User: The target is an arsenate reductase family protein from Eubacteriaceae.

Target sequence: MISRILDNVAVSKFTYDPDTDKLTTDYIGDSHHLTDEYRQNYDWDELSKPLPLFVYYPKCSTCRKAKKFLDDNGVAYQSRDIAADRLKAPELLALMGRSELPVRRFFNTSGKLYRERGLKDQVGQMSPEAAAACLAEDGMLVKRPILALPDRVILGFNEDKWRAFLNL

Starting nanobody, numbered sequentially along the chain: QVQLQESGGGLVQAGGSLRLSCAASGSTSNINLMGWYRQAPGKEREQVAGINQVGLTAYADSVKGRFTISRDNDTVYLQMNSLKPEDTAVYYCAAIAYLSYFSPERFAYWGQGTQVTVSS

Advisor: All structures and changes in binding described here are computed, and none is confirmed by measurement.

User: The first round pairs p.Asn52Phe in the binder's CDR2 with p.Arg106Leu in CDR3. What happens?

Advisor: Neither original residue has known partners, since the starting design cannot be placed reliably on the target. The pair is disfavored by the calculation. Placement stays uncertain, so contacts offer no explanation, and the starting sequence remains the working design.

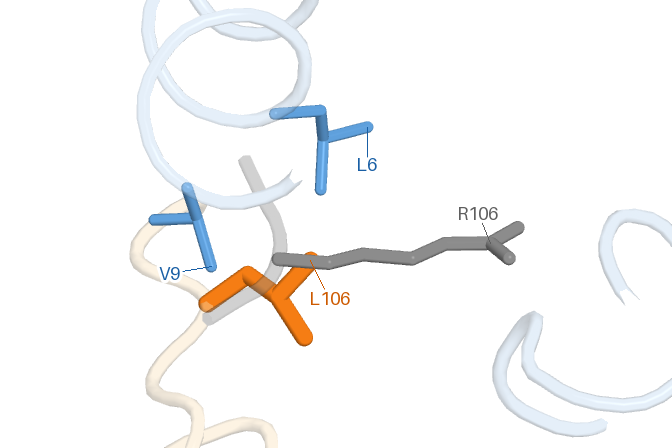
The p.Arg106Leu site near target Leu6 and Val9, with the old binder laid onto the new pose (old side chain gray, new orange, target residues blue). In every panel, a dashed line is a polar contact in that particular model; some don't hold up in repeat predictions, and the text doesn't count them.

User: What about p.Asn32Leu in CDR1 with p.Tyr101Gln in CDR3, again with no known contacts beforehand?

Advisor: The modelled interface improves, and this becomes the working design. Leu32 grazes target Pro50, while Gln101 rests against target Leu53 and hydrogen-bonds to Arg80, both on strands. These contacts may help anchor the binder, though neither substitution can take sole credit.

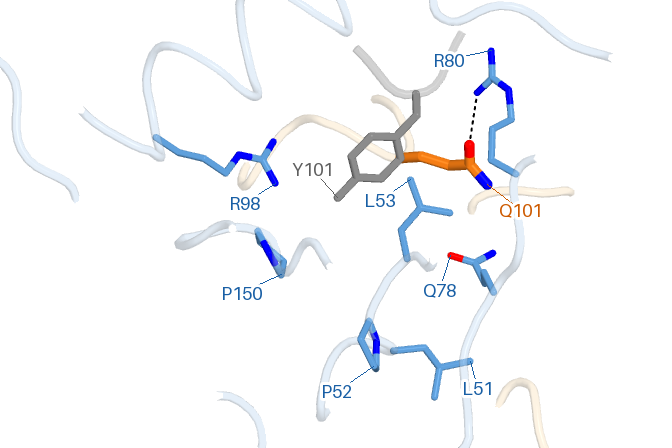
The p.Tyr101Gln site with target Leu53, Arg80 and Arg98.

User: Next come p.Ala58Val and p.Gln101Ile. In CDR2, Ala58 lies against target Asp43, Trp44 and Leu47, and Gln101 has its Leu53 and Arg80 contacts.

Advisor: The calculation disfavors this pair, and it is dropped. The binder loses its defined placement, leaving no way to tell whether one substitution or their combination is responsible.

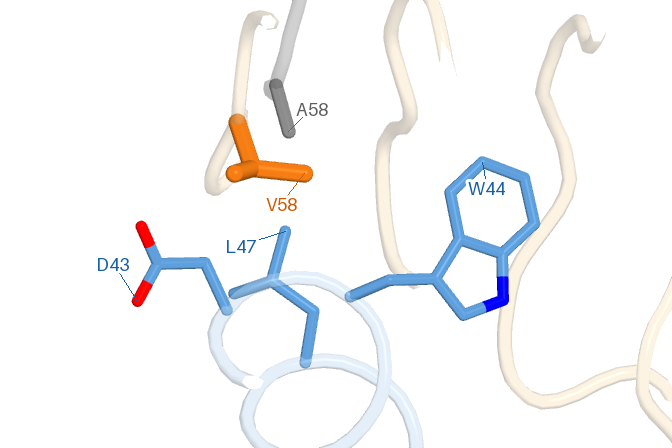
The p.Ala58Val site with target Asp43, Trp44 and Leu47.

User: And p.Phe102Asp with p.Arg106Lys, both in CDR3? Phe102 contacts target Leu53, Leu87, Glu91 and Leu95, and its backbone hydrogen-bonds to Arg98. Arg106 bonds to the backbone of target Ser48.

Advisor: The modelled interface deteriorates, so neither is kept. No dependable pose emerges. A carboxylate among leucines and beside a glutamate is a plausible cause, although Lys106 may contribute.

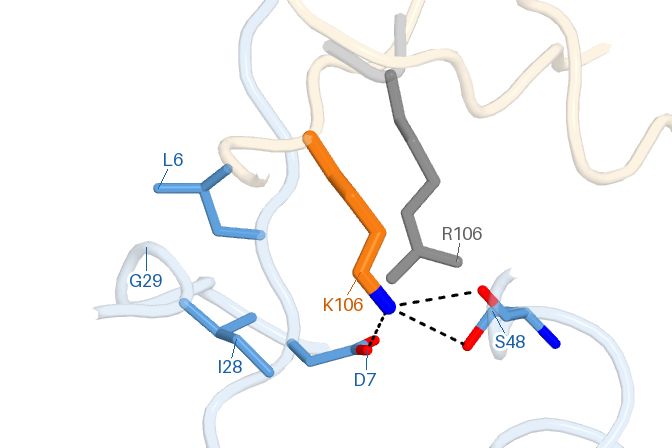
The p.Arg106Lys site with target residues including Leu6, Asp7 and Ser48.

User: How does p.Gln101Ile fare with p.Ala108Asp? Gln101 still meets target Leu53 and Arg80, while Ala108 in CDR3 has no consistent partner.

Advisor: This combination is favored by the calculation and carried forward. In a different pose, Ile101 nestles among target Pro50, Leu53, Ala148, Leu149 and Pro150, with a backbone hydrogen bond to Arg98. That nonpolar patch probably suits a branched hydrocarbon. Asp108 finds no regular partner, but Ile101 was disfavored alongside Val58, so the gain cannot be assigned to isoleucine alone.

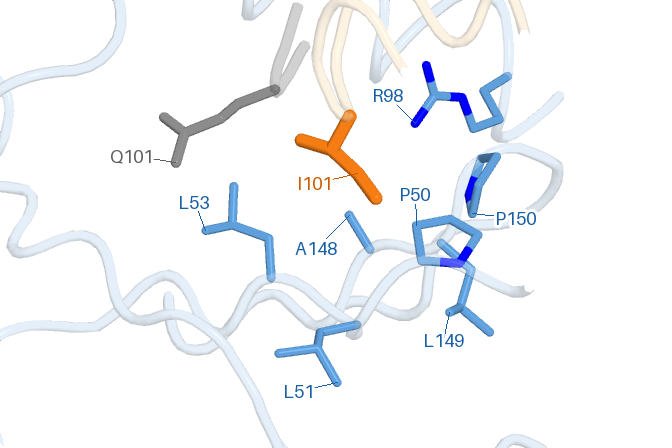
The p.Gln101Ile site with target Pro50, Leu53, Leu149 and Pro150, with the old binder laid onto the new pose.

User: What does p.Leu32Asn do by itself? It restores the original residue where leucine leans on target Pro50.

Advisor: It improves the modelled interface and joins the working design. Asn32 brushes the target from Leu47 to Pro50. As the binder adjusts, its Tyr98 gains contact with target Lys49, while Ile101 leaves Pro50. A small polar residue may fit better where this target helix gives way to a loop.

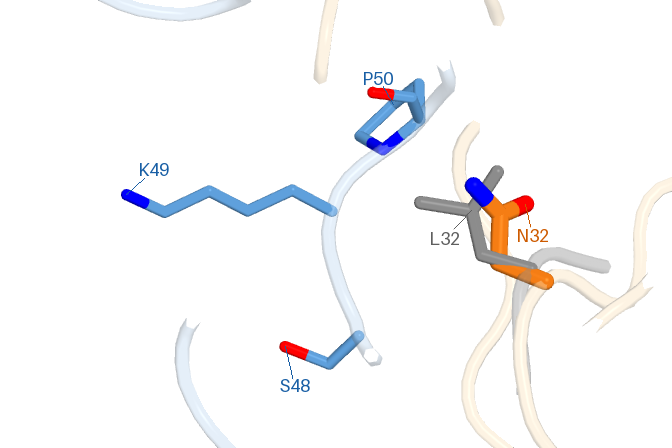
The p.Leu32Asn site with target Ser48, Lys49 and Pro50.

User: Now p.Phe102Trp, enlarging the ring that sits among target Leu53, Leu87, Glu91 and Leu95.

Advisor: The modelled interface deteriorates sharply, and Phe102 stays. Tryptophan trades target Leu87 for Ala94 and displaces the binder. Binder Tyr37 and Gln53 gain hydrogen bonds to target Trp44 and Gln78, respectively. However, Ile96 loses target Ser48, Tyr98 loses Lys49, and Ile101 loses its bond to Arg98. The larger ring seems too bulky to fit without disturbing the rest of CDR3.

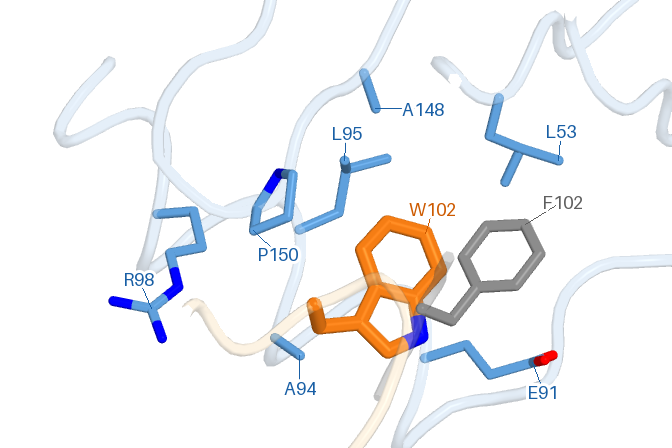
The p.Phe102Trp site with target Leu53, Glu91, Ala94 and Leu95.

User: What of p.Asn32Tyr with p.Leu33Thr in CDR1? Asn32 skims target Leu47 through Pro50, and Leu33 lies against Trp44, Leu47 and Ser48.

Advisor: They are strongly disfavored by the calculation and discarded. Tyr32 meets only target Pro50. Thr33 touches target Leu47 and bonds to its backbone, but misses Trp44. Binder Tyr98 swaps target Lys49 for a bond to the Ser48 backbone, and Ile101 loses Leu149 and its Arg98 bond. The new hydrogen bonds apparently cannot repay these losses.

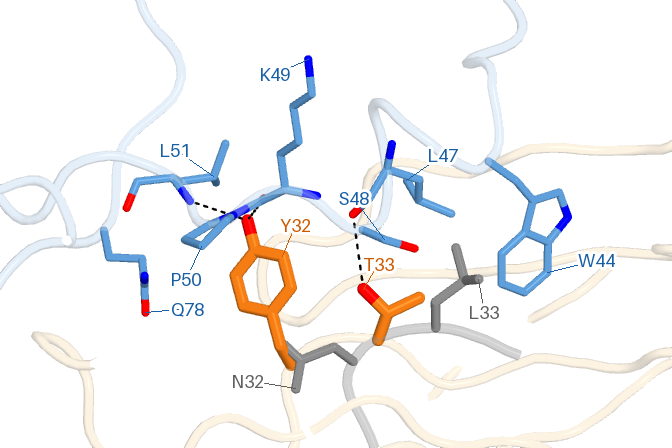
The p.Asn32Tyr and p.Leu33Thr sites with target Trp44, Leu47 and Pro50.

User: Suppose p.Phe102Trp comes with p.Gly55Gln. Phe102 occupies its leucine-lined site, and Gly55 in CDR2 has no lasting contact.

Advisor: The modelled interface deteriorates greatly, leaving the working design unchanged. Gln55 finds no partner, and Trp102 moves from target Leu53 and Leu87 toward Ala94 and Ala148. Despite new hydrogen bonds from binder Asn32 and Tyr37, Ile101 again loses its bond to target Arg98. Tryptophan alone was strongly disfavored, so it could account for this result.

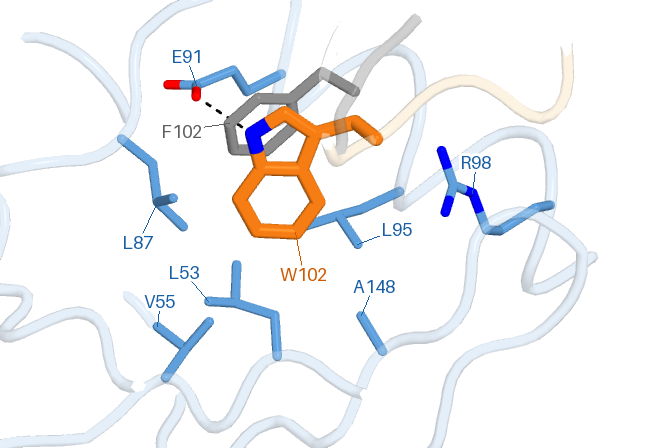
The p.Phe102Trp site with target Leu53, Leu87, Leu95 and Ala148.

User: And p.Ile101Asp with p.Phe102Asp? Ile101 contacts target Leu53, Leu149 and Pro150, Phe102 lies among the leucines, and both backbones bond to target Arg98.

Advisor: The calculation weighs heavily against the pair, which is set aside. The binder can no longer be positioned with confidence. Burying adjacent negative charges on a largely nonpolar surface is probably too costly, even near an arginine.

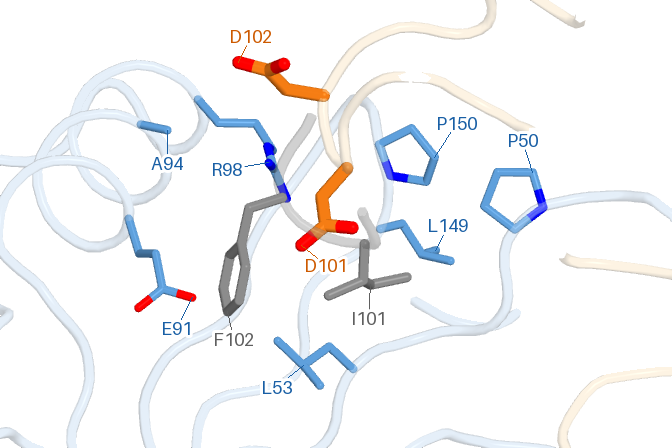
The p.Ile101Asp and p.Phe102Asp sites with target Leu53, Glu91, Arg98 and Leu149.

User: Next are p.Leu33Gly and p.Tyr98Lys. Leu33 touches target Trp44, Leu47 and Ser48, while the binder's Tyr98 in CDR3 covers Ser48, Lys49 and Pro50.

Advisor: There is a large deterioration in the modelled interface, and neither is retained. Neither new residue holds a contact. Binder Leu99 moves onto target Ser48 and Pro50, but Phe102 loses Leu87 and its Arg98 bond. Glycine removes a nonpolar side chain, and lysine may be repelled by target Lys49, so either could be harmful.

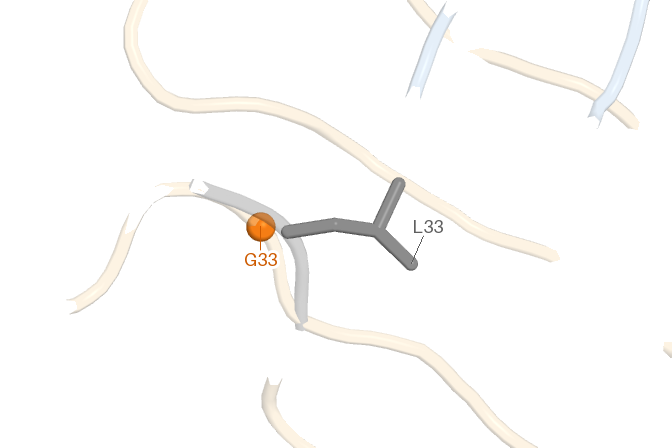
The p.Leu33Gly site, with the old binder laid onto the new pose and no target residue near enough to draw.

User: What if p.Tyr98Lys accompanies p.Asn52Leu? Tyr98 spans target Ser48 to Pro50, and Asn52 rests on target Leu47.

Advisor: This pair is heavily disfavored by the calculation, and the working design stands. No trustworthy arrangement is found. Both variants carrying Lys98 fare badly, which suggests the aromatic ring matters, though neither isolates it.

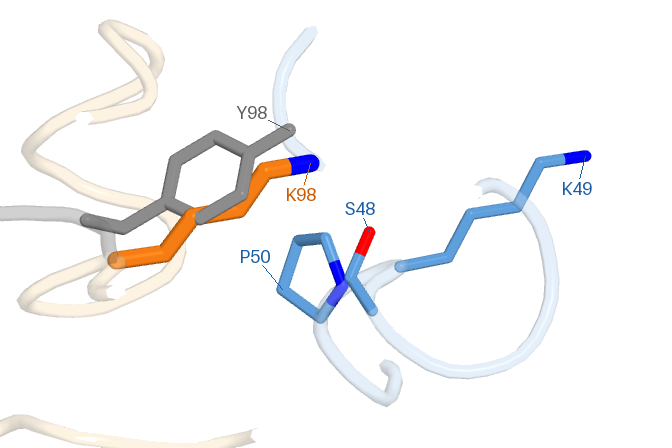
The p.Tyr98Lys site with target Ser48, Lys49 and Pro50.

User: How about p.Asn52Gly with p.Ala58Val? Asn52 contacts target Leu47, and Ala58 now only grazes target Asn41, Tyr42, Trp44 and Leu47.

Advisor: The modelled interface improves greatly, and both enter the working design. Gly52 just brushes target Leu47, while Val58 sits firmly against Asp43, Trp44 and Leu47. Binder Asn32 settles onto target Lys49 and Pro50, and framework Tyr37 hydrogen-bonds to Trp44. Removing one side chain while enlarging another may seat CDR2 better around this helix. Valine was disfavored in an earlier pairing, so its value may depend on context.

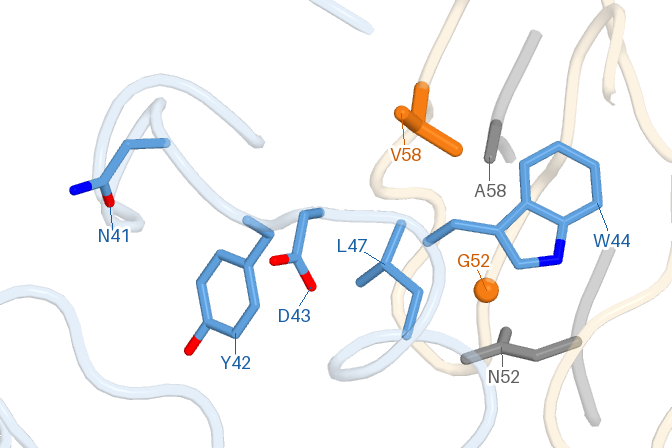
The p.Ala58Val and p.Asn52Gly sites with target Asp43, Trp44 and Leu47.

User: Then p.Asn32Asp with p.Val58Ser? Asn32 now lies along target Ser48, Lys49 and Pro50, and Val58 against Asp43, Trp44 and Leu47.

Advisor: The modelled interface is about as good as before, so the working design keeps Asn32 and Val58. Asp32 retains target Lys49 and Pro50, while Ser58 touches Trp44 and bonds to the Tyr42 backbone. Binder Thr57 and Tyr59 gain hydrogen bonds to target Tyr42 and Asn41, respectively. These may offset the losses, as binder Val54 and Leu56 leave target Tyr38 and Gln53 loses its bond to the Leu51 backbone.

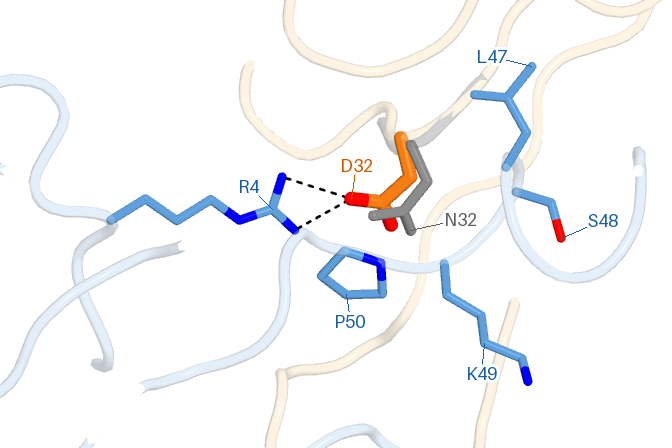
The p.Asn32Asp site with target Ser48, Lys49 and Pro50.

User: What follows from p.Asn32Tyr with p.Phe102Asp? Asn32 borders target Ser48 to Pro50, and Phe102 contacts Leu53, Leu87, Glu91 and Leu95.

Advisor: The calculation strongly disfavors them, and both are left behind. The binder's position becomes uncertain. Each has appeared only in disfavored combinations, so bulk at 32 and charge at 102 both remain suspects.

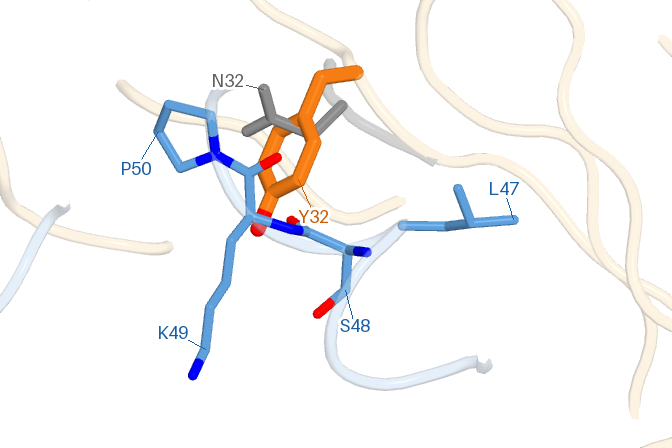
The p.Asn32Tyr site with target Leu47 through Pro50, with the variant laid onto the earlier design's pose.

User: And p.Leu33Asp alone, where leucine meets target Trp44, Leu47 and Ser48?

Advisor: The modelled interface deteriorates markedly, so Leu33 stays. Aspartate keeps target Leu47 and hydrogen-bonds to Ser48, but lets go of Trp44. Binder Tyr37 also loses Trp44, and Val54 loses target Tyr38, despite some added CDR3 contacts. This isolated change suggests that the helix needs a nonpolar partner here, consistent with the threonine and glycine variants.

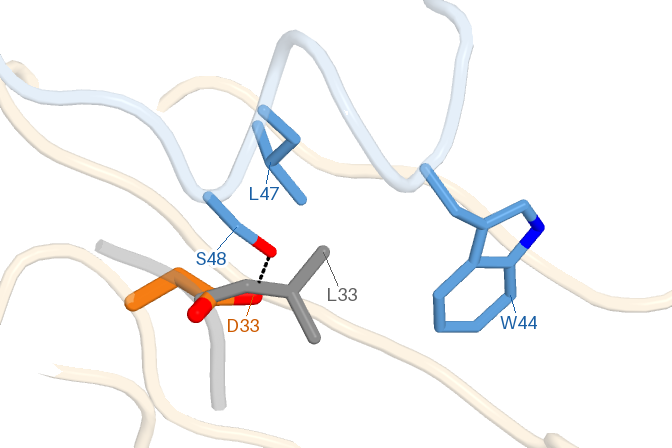
The p.Leu33Asp site with target Trp44, Leu47 and Ser48.

User: What about p.Ser103Lys in CDR3? Serine makes only glancing contact with target Arg98.

Advisor: It is disfavored by the calculation and not adopted. Lys103 has no persistent partner, and as the binder moves, Val54 and Leu56 come away from target Tyr38. Repulsion from target Arg98 is a possible cause, though the contacts do not establish it.

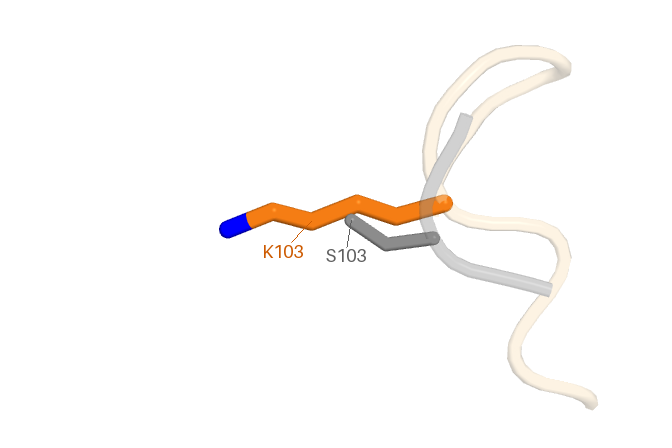
The p.Ser103Lys site, with no target residue near enough to draw.

User: And p.Gly55Ala with p.Thr57Ser in CDR2? Gly55 lightly touches target Thr35, and Thr57 grazes target Leu47.

Advisor: The modelled interface deteriorates severely, and the working design is unchanged. Ala55 has no stable contact, Ser57 still grazes target Leu47, and binder Gln53 loses its bond to the target Leu51 backbone. These small differences hardly explain so large an effect. Glycine may permit a loop shape that alanine resists, but the substitutions are not separated.

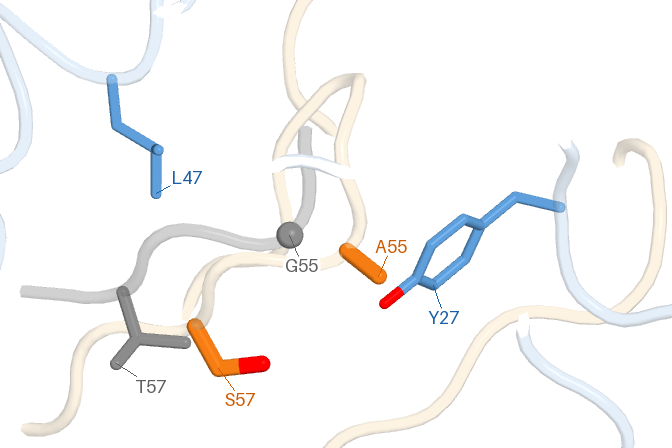
The p.Gly55Ala and p.Thr57Ser sites with target Tyr27 and Leu47.

User: Which design is best overall, and what does this target want from a binder?

Advisor: The best is the working design from round 13, carrying p.Asn52Gly, p.Ala58Val, p.Tyr101Ile and p.Ala108Asp relative to the start. It is strongly favored over the starting design, and its interface is predicted with confidence.

Final sequence: QVQLQESGGGLVQAGGSLRLSCAASGSTSNINLMGWYRQAPGKEREQVAGIGQVGLTVYADSVKGRFTISRDNDTVYLQMNSLKPEDTAVYYCAAIAYLSIFSPERFDYWGQGTQVTVSS

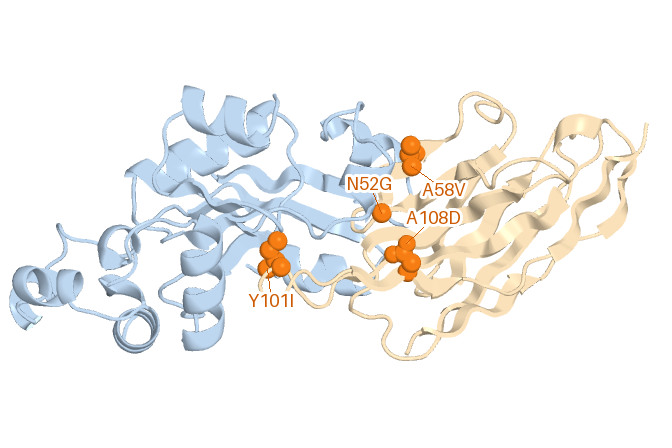
The whole final complex, with the target pale blue, the binder pale orange and side chains differing from the start as orange spheres.

The predictions favor nonpolar coverage of two areas. In one, binder Ile101 and Phe102 share target Leu53, with isoleucine reaching Pro50, Leu149 and Pro150, and phenylalanine reaching Leu87 and Leu95. Both backbones bond to target Arg98, which binder Pro104 also contacts. A branched aliphatic residue suits 101, and a single aromatic ring suits 102.

In the other, binder Leu33 and Val58 cover the target helix at Trp44 and Leu47, with framework Tyr37 and Gln47 also meeting Trp44. Binder Asn32 and Tyr98 lie along target Ser48 to Pro50, Val54 and Leu56 reach target Tyr38, and Gln53 bonds to the target Leu51 backbone. The calculations favor leucine at 33, a small polar residue at 32, and glycine at 52 paired with valine at 58, although Ser58 with Asp32 does about as well.

The clearest things to avoid are tryptophan at 102, aspartate at 33 and lysine at 103, each disfavored alone. Paired substitutions also caution against aspartate at 101 or 102, tyrosine at 32, and replacing Tyr98 or Gly55. In these predictions, an extra hydrogen bond seldom makes up for lost nonpolar contact.